# Nanobody variants against a bacterial HNH endonuclease motif protein

The target is a bacterial HNH endonuclease signature motif containing protein, possibly a single domain of it.

Target sequence: MSKTYISVALRREVCERAKNRCEYCLIPDVATFAPHEIDHIIAEKHGGQTELENLALSCSLCNKHKGSDLASVDPETGKIAPLYHPRQDLWHEHFCLSGAEFVPLTPIGRVTIRLLRLNRPDRVEERQLLLQSGAIE

Starting nanobody, numbered sequentially like the target: EVQLVESGGGLVQPGGSLRLSCAASGFKIIKYAMSWVRQAPGKGLEWIGRIIALGRTDYNPSLKSLVTISRDNSKNTLYLQMNSLRAEDTATYYCARTINAGIWDFDIWGQGTTVTVSS

Co-folded model of the target and the binder:
Amino acid sequence: MSKTYISVALRREVCERAKNRCEYCLIPDVATFAPHEIDHIIAEKHGGQTELENLALSCSLCNKHKGSDLASVDPETGKIAPLYHPRQDLWHEHFCLSGAEFVPLTPIGRVTIRLLRLNRPDRVEERQLLLQSGAIE
Amino acid sequence: EVQLVESGGGLVQPGGSLRLSCAASGFKIIKYAMSWVRQAPGKGLEWIGRIIALGRTDYNPSLKSLVTISRDNSKNTLYLQMNSLRAEDTATYYCARTINAGIWDFDIWGQGTTVTVSS
């Protein structure tokens, strides 16, 4: 978790830009008990700055599973691939939904889904309920 | 137009029970976090609890054993069940909507319904 102060104004800008959704798994802030958090996309320990181009809104689970990691081992190729970057990457180039499961389209998609555990059974079940009820689209 | 309208308030005896309703129009309550808040005469606002999109609930610890929040998505209506009422539960009760996870970040309020607990 970051030790650097993030102003109210900066927090508001990040949240508004994200439309109050997690920028990794798309879950709305209002659908979770734990408030979404401001994530340093490149962690401060890796030289990441506290600025809009390095900040993302993240649900508690995505933030926890990502930690300070920048990359992971691609289970398909065995090679290191970077995690999805909400400011530099386009979500639809790396992921799509099949029902309530995320389907990776690239090595970035594969490592992100695995490391952030986006398809953990409870997360898929929650996502399916939100889709069925109309809480998300 | 977005609107919340509470009903079901009134006079109740100590030890009694009461269910309040909050009818929503202009939006679907399942897409938001919905809260109940109360204000006793001469006191500040007290958050009672909330229900989030999947129906999970979160309560003020001091009121947790006395209240239950529920909703009926087909009627677009939020409910507050209160049991074992005491004089100190006399208050105006409001329902409120938020667009984020803040328990005090309300953008829409109802007009309130008054509950009086008296012998």
């Amino acid at each position: 978790m970051s030790k650097t102060y993030i102003s109210v104004a900066l927090r508001r800008e990040v949240c508004e830009r994200a439309k109050n959704r997690c920028e990794y798994c798309l879950i709305p802030d209002v659908a979770t008990f734990a408030p979404h958090e401001i994530d340093h996309i490149i962690a401060e320990k890796h030289g990441g700055q506290t600025e809009l181009e390095n900040l993302a809104l993240s649900c508690s689970l995505c933030n926890k599973h990502k930690g300070s990691d920048l990359a992971s081992v691609d289970p398909e190729t065995g090679k290191i691939a970077p995690l999805y970057h909400p400011r530099q990457d386009l979500w639809h180039e790396h992921f799509c939904l099949s029902g309530a499961e995320f389907v990776p389209l690239t090595p970035i998609g594969r490592v992100t889904i695995r490391l952030l555990r986006l398809n953990r059974p409870d997360r898929v079940e929650e996502r399916q309920l939100l889709l069925q009820s109309g809480a998300i689209e | 137009e977005v609107q919340l309208v509470e009903s079901g308030g009134g006079l109740v005896q100590p030890g009694g029970s009461l269910r309040l309703s909050c009818a929503a129009s202009g939006f679907k309550i399942i897409k938001y976090a919905m809260s109940w808040v109360r204000q006793a005469p001469g006191k500040g606002l007290e958050w009672i609890g909330r229900i989030i999109a999947l129906g999970r609930t979160d309560y003020n610890p001091s009121l947790k054993s006395l209240v239950t929040i529920s909703r009926d998505n087909s009627k677009n209506t939020l409910y507050l069940q209160m049991n074992s009422l005491r004089a100190e539960d006399t208050a105006t009760y409001y329902c409120a909507r938020t667009i984020n996870a803040g328990i005090w970040d309300f953008d829409i309020w109802g007009q309130g319904t008054t509950v009086t607990v008296s012998s």

All structures and effects on binding are computed estimates, and none has been tested by experiment.

## CDR1 and CDR3 beside target Val30

The first mutant is A33L, at a CDR1 alanine that rests against target Val30. Scoring places it below the baseline, which for now is the starting design. The model finds no reliable binding pose, perhaps because leucine needs more room than the site offers.

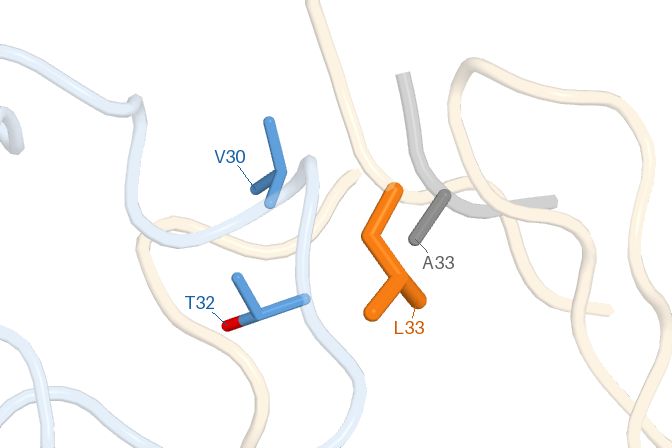
A33L with target Val30 and Thr32, showing the old side chain in gray, the new one in orange and target residues in blue. These views use one predicted model apiece and draw its polar contacts as dashes; a bond that most other predictions lack is treated as absent in the text.

I99L changes a CDR3 isoleucine that only grazes target Asn20 and Val30. Predicted binding is lower, and the pose is uncertain. Such light contacts explain little, though isoleucine's branch near the backbone may help shape the loop.

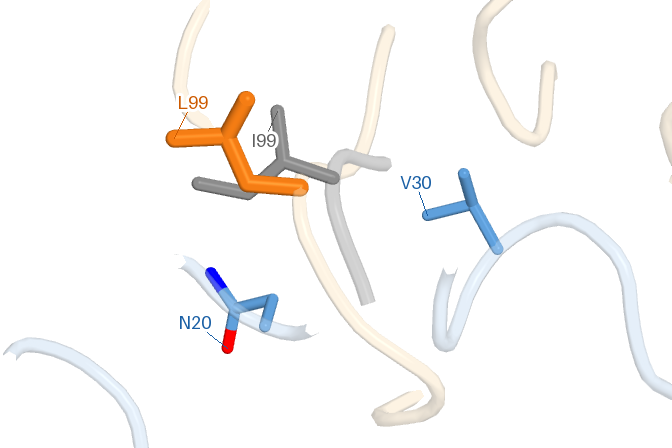
I99L with target Asn20 and Val30.

T98S removes a methyl group from CDR3 Thr98, which just reaches target Val30. The modelled variant looks like neither a better nor a worse binder, so threonine stays. Ser98 keeps the faint contact, and binder Asn100 now meets target Asp29. The methyl seems to contribute little.

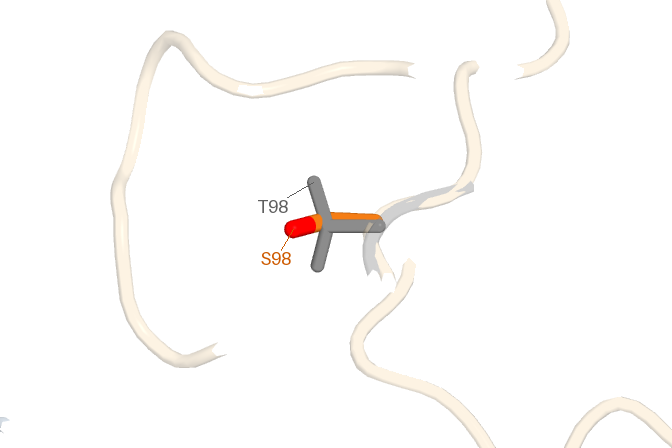
T98S, with no target residue near enough to be drawn.

## CDR2 and CDR3 along the target surface

I52L alters a CDR2 isoleucine lying against target Thr32 and Phe33. The calculation puts it level with the baseline, and it is not kept. Leu52 holds Phe33 but loses Thr32. Meanwhile, binder Ala53 gains packing and a backbone hydrogen bond with target Val30, and binder Leu54 reaches target Ala31. These gains may offset the loss.

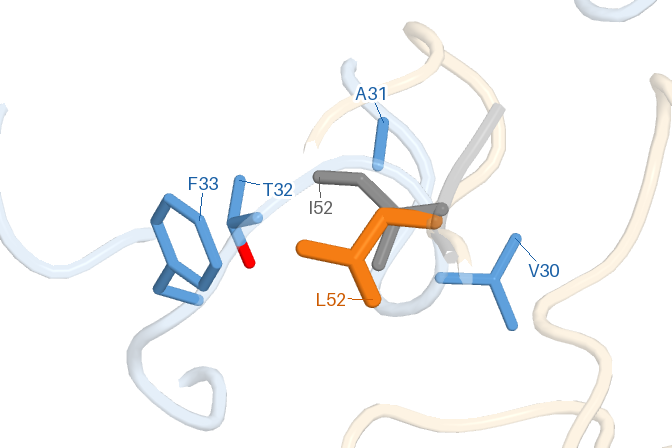
I52L with target Val30, Ala31, Thr32 and Phe33.

T98F puts an aromatic ring where binder Thr98 skims target Val30. Binding is expected to be weaker. No dependable pose emerges, and since serine is tolerated, the ring's bulk is a plausible cause.

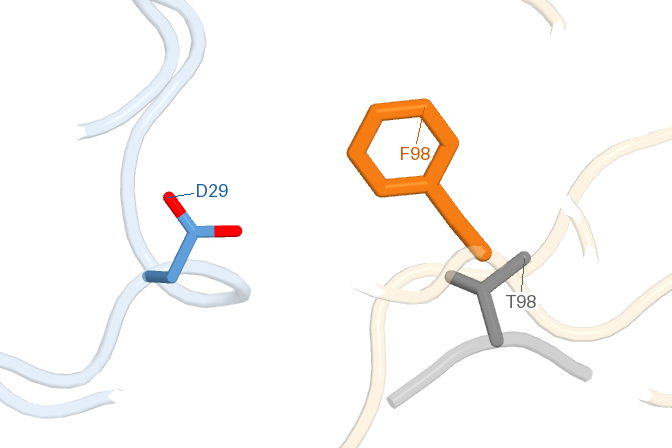
T98F with target Asp29.

L54F replaces the CDR2 leucine that sits on the target helix bearing Glu126, Leu129 and Leu130. In the model, this looks like a worse binder, with no well-defined placement. A flat, rigid ring probably fits this helical surface less well than a branched aliphatic chain.

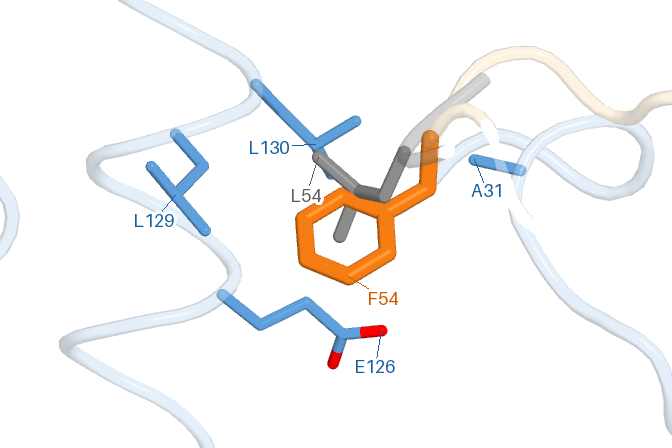
L54F with target Ala31, Glu126, Leu129 and Leu130.

A101L enlarges CDR3 Ala101, which touches target Pro35 and hydrogen-bonds through its backbone to target Asp29. It ranks below the baseline in the prediction. Its pose is unresolved, but a longer side chain could prevent the close approach that the backbone bond requires.

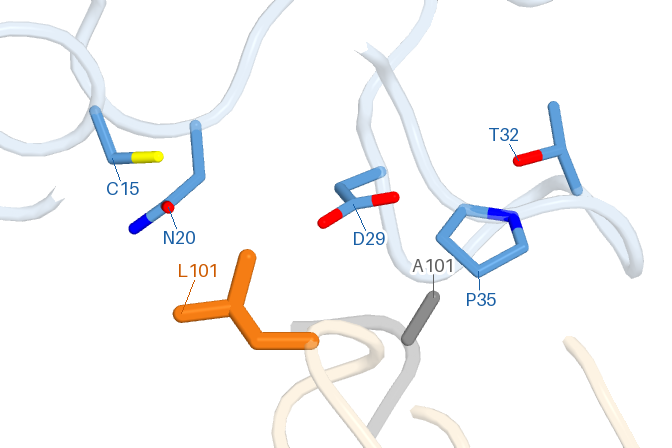
A101L laid onto the baseline pose, with target Cys15, Asn20, Asp29, Thr32 and Pro35.

A53T/N100T combines swaps at CDR2 Ala53, which contacts target Ala31, and CDR3 Asn100, which brushes target Asn20, Asp29 and Val30. Computed binding is steady, and neither swap is retained. Thr53 keeps Ala31 and adds packing and a backbone hydrogen bond with target Val30, while Thr100 makes the same light contacts as asparagine. The separate effects cannot be told apart.

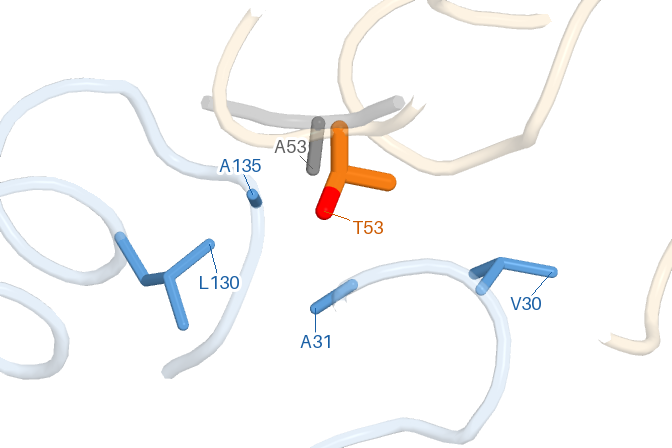
The A53T swap with target Val30, Ala31, Leu130 and Ala135.

I52F introduces a ring where binder Ile52 meets target Thr32 and Phe33. The variant is predicted to be a poorer binder, and the model cannot place it with confidence. Given the leucine result, the site seems to accept a reshaped aliphatic chain more readily than a larger aromatic one.

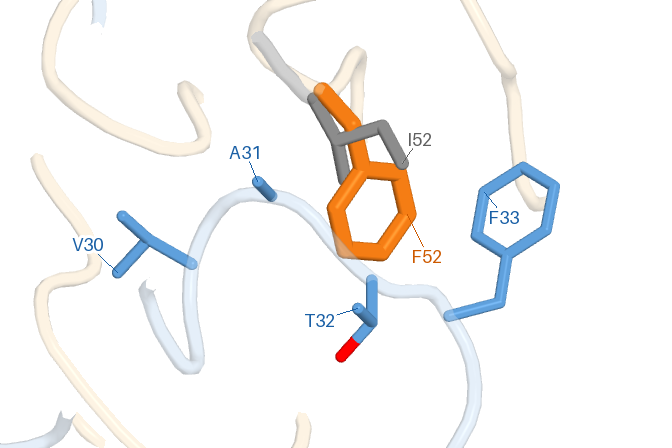
I52F laid onto the baseline pose, with target Val30, Ala31, Thr32 and Phe33.

## CDR1 and CDR2 around target Ala135 and Phe33

K31T/T57I alters both CDR1 and CDR2. Binder Lys31 lies against target Ala135 and forms a salt bridge with target Glu137, while binder Thr57 hardly reaches target Phe33. Scoring puts the pair below the baseline, without a trustworthy pose. Threonine cannot make the salt bridge, which may matter, but either swap could be responsible.

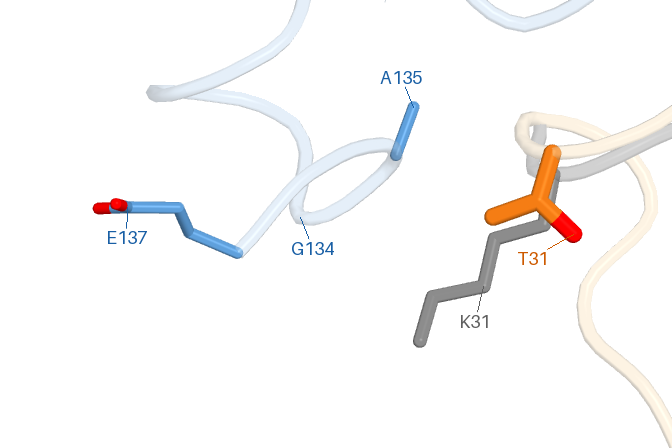
The K31T swap with target Gly134, Ala135 and Glu137.

A53S adds a hydroxyl to binder Ala53, next to target Ala31. Predicted binding falls, and the pose is uncertain. A hydroxyl may be costly in these largely nonpolar surroundings. Threonine carries one too, but its extra methyl or the accompanying swap may have compensated.

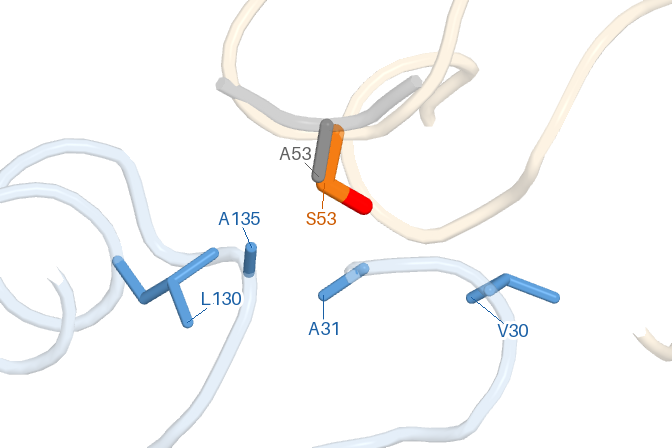
A53S with target Val30, Ala31, Leu130 and Ala135.

I30V shortens the CDR1 isoleucine that contacts target Ser133 and Ala135. The modelled variant looks like a better binder and becomes the baseline. Binder Val30 touches the same residues, so the contacts do not explain the gain. The shorter chain may simply fit more comfortably.

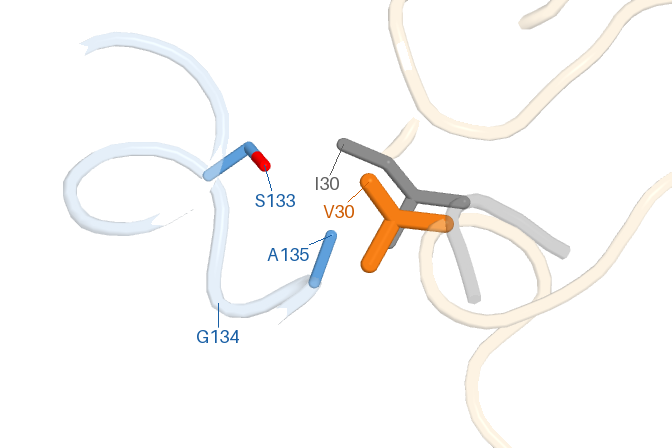
I30V with target Ser133, Gly134 and Ala135.

R56L replaces CDR2 Arg56, which in this baseline leans on target Phe33 and forms a salt bridge with target Glu126. The calculation places it far above the baseline, and it is carried forward with I30V. Leu56 keeps the Phe33 contact and gives up the bridge. A compact hydrophobic side chain probably suits the ring better, and a surface salt bridge often barely repays the cost of desolvating and immobilizing arginine.

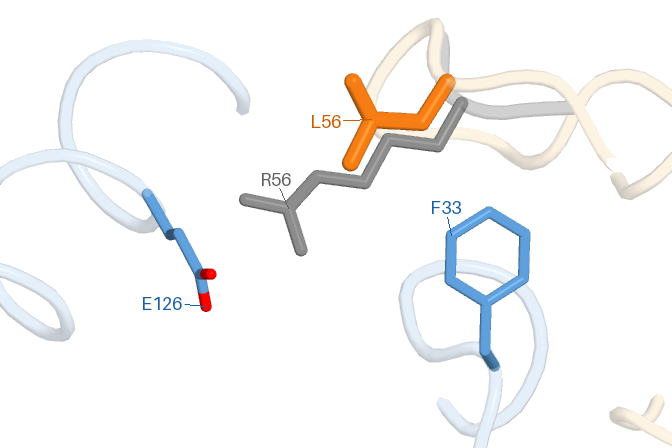
R56L with target Phe33 and Glu126.

A53V adds branching at binder Ala53, which now nestles against target Val30 and Ala31 and shares a backbone hydrogen bond with the former. Expected binding is far lower, and no reliable pose is found. Crowding is plausible, although the similarly sized threonine was tolerated in a double mutant of an earlier baseline, so size alone is an incomplete explanation.

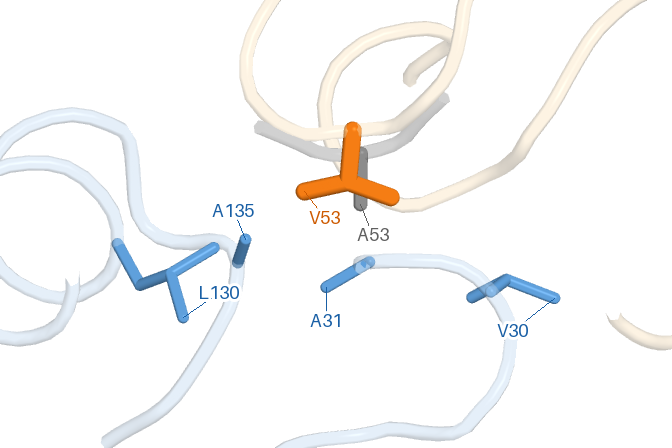
A53V with target Val30, Ala31, Leu130 and Ala135.

V30Y places a large aromatic side chain where binder Val30 touches target Ser133 and Ala135. The model suggests a worse binder, so valine stays. Tyr30 keeps both contacts and adds target Gly134, and binder Arg50 gains a hydrogen bond to the backbone of target Phe33. However, binder Lys31 loses its packing against target Ala135, suggesting that the ring displaces its neighbor.

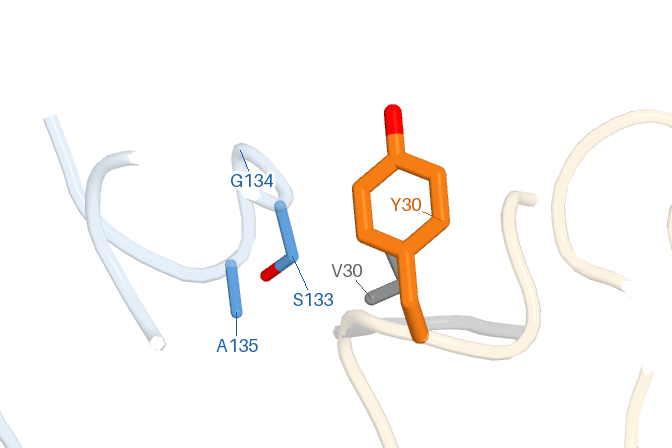
V30Y with target Ser133, Gly134 and Ala135.

A53L lengthens the binder alanine held against target Val30 and Ala31. Scoring leaves it far below the baseline. Leu53 preserves those contacts and the backbone hydrogen bond, and also reaches target Pro28, Leu130 and Ala135, but binder Leu54 loses target Glu126. The extra bulk may wedge CDR2 out of its preferred position, outweighing the added contacts.

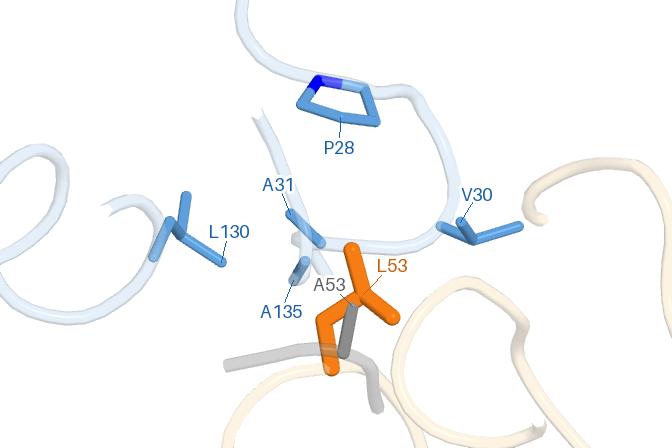
A53L with target Pro28, Val30, Ala31, Leu130 and Ala135.

## CDR3 near target Asp29 and Pro35

N100T/G102R changes binder Asn100, now resting on target Asp29, and binder Gly102, which has no consistent target contact. Predicted binding is higher, and both swaps are kept. Thr100 only grazes target Asn20, Asp29 and Val30, while Arg102 lies against target Pro35, close to the like charge of target Arg11. Binder Ala101 gains packing with target Asp29, and binder Arg50 hydrogen-bonds to the backbone of target Phe33. These additions may outweigh the charge repulsion, but neither swap is tested alone, so the credit belongs to the pair.

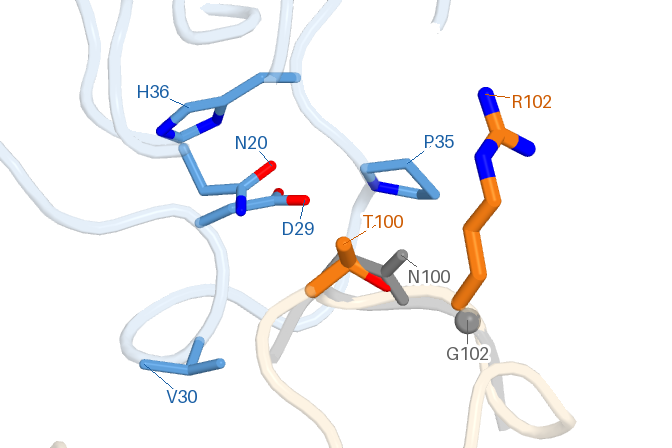
N100T/G102R with target Asn20, Asp29, Val30, Pro35 and His36.

## The interface as a whole

The best design overall is I30V/R56L/N100T/G102R. It is predicted to bind far better than the start, and its interface is modelled with confidence.

Final sequence: EVQLVESGGGLVQPGGSLRLSCAASGFKIVKYAMSWVRQAPGKGLEWIGRIIALGLTDYNPSLKSLVTISRDNSKNTLYLQMNSLRAEDTATYYCARTITARIWDFDIWGQGTTVTVSS

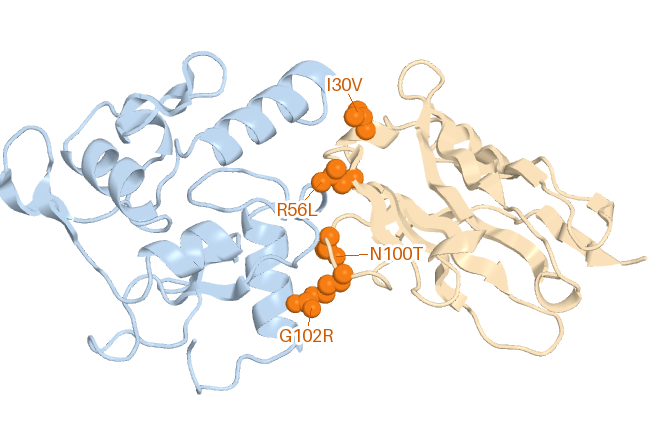
The final complex, with the target in pale blue, the binder in pale orange and side chains that differ from the start as orange spheres.

The predictions favor a binder that covers the target's Asp29 to Pro35 stretch and its Glu126 to Glu137 region with closely fitting, mostly nonpolar side chains. CDR2 supplies much of this surface. It does best with isoleucine or leucine at 52 and leucine at 56 against target Phe33, which binder Arg50 and Asp58 also contact. Alanine suits position 53, where the backbone bonds to target Val30, and leucine suits 54 on the target helix.

In CDR1, the models prefer valine at 30 and alanine at 33, and the best design keeps Lys31 paired with target Glu137. In CDR3, they favor threonine or serine at 98, isoleucine at 99 and alanine at 101 beside target Asp29, along with Thr100 and Arg102 as a pair.

The predictions argue against aromatic rings at binder positions 30, 52, 54 and 98, leucine at 33, 99 and 101, and serine, valine or leucine at 53. On this target, a close fit appears to count for more than extra contacts or keeping every salt bridge.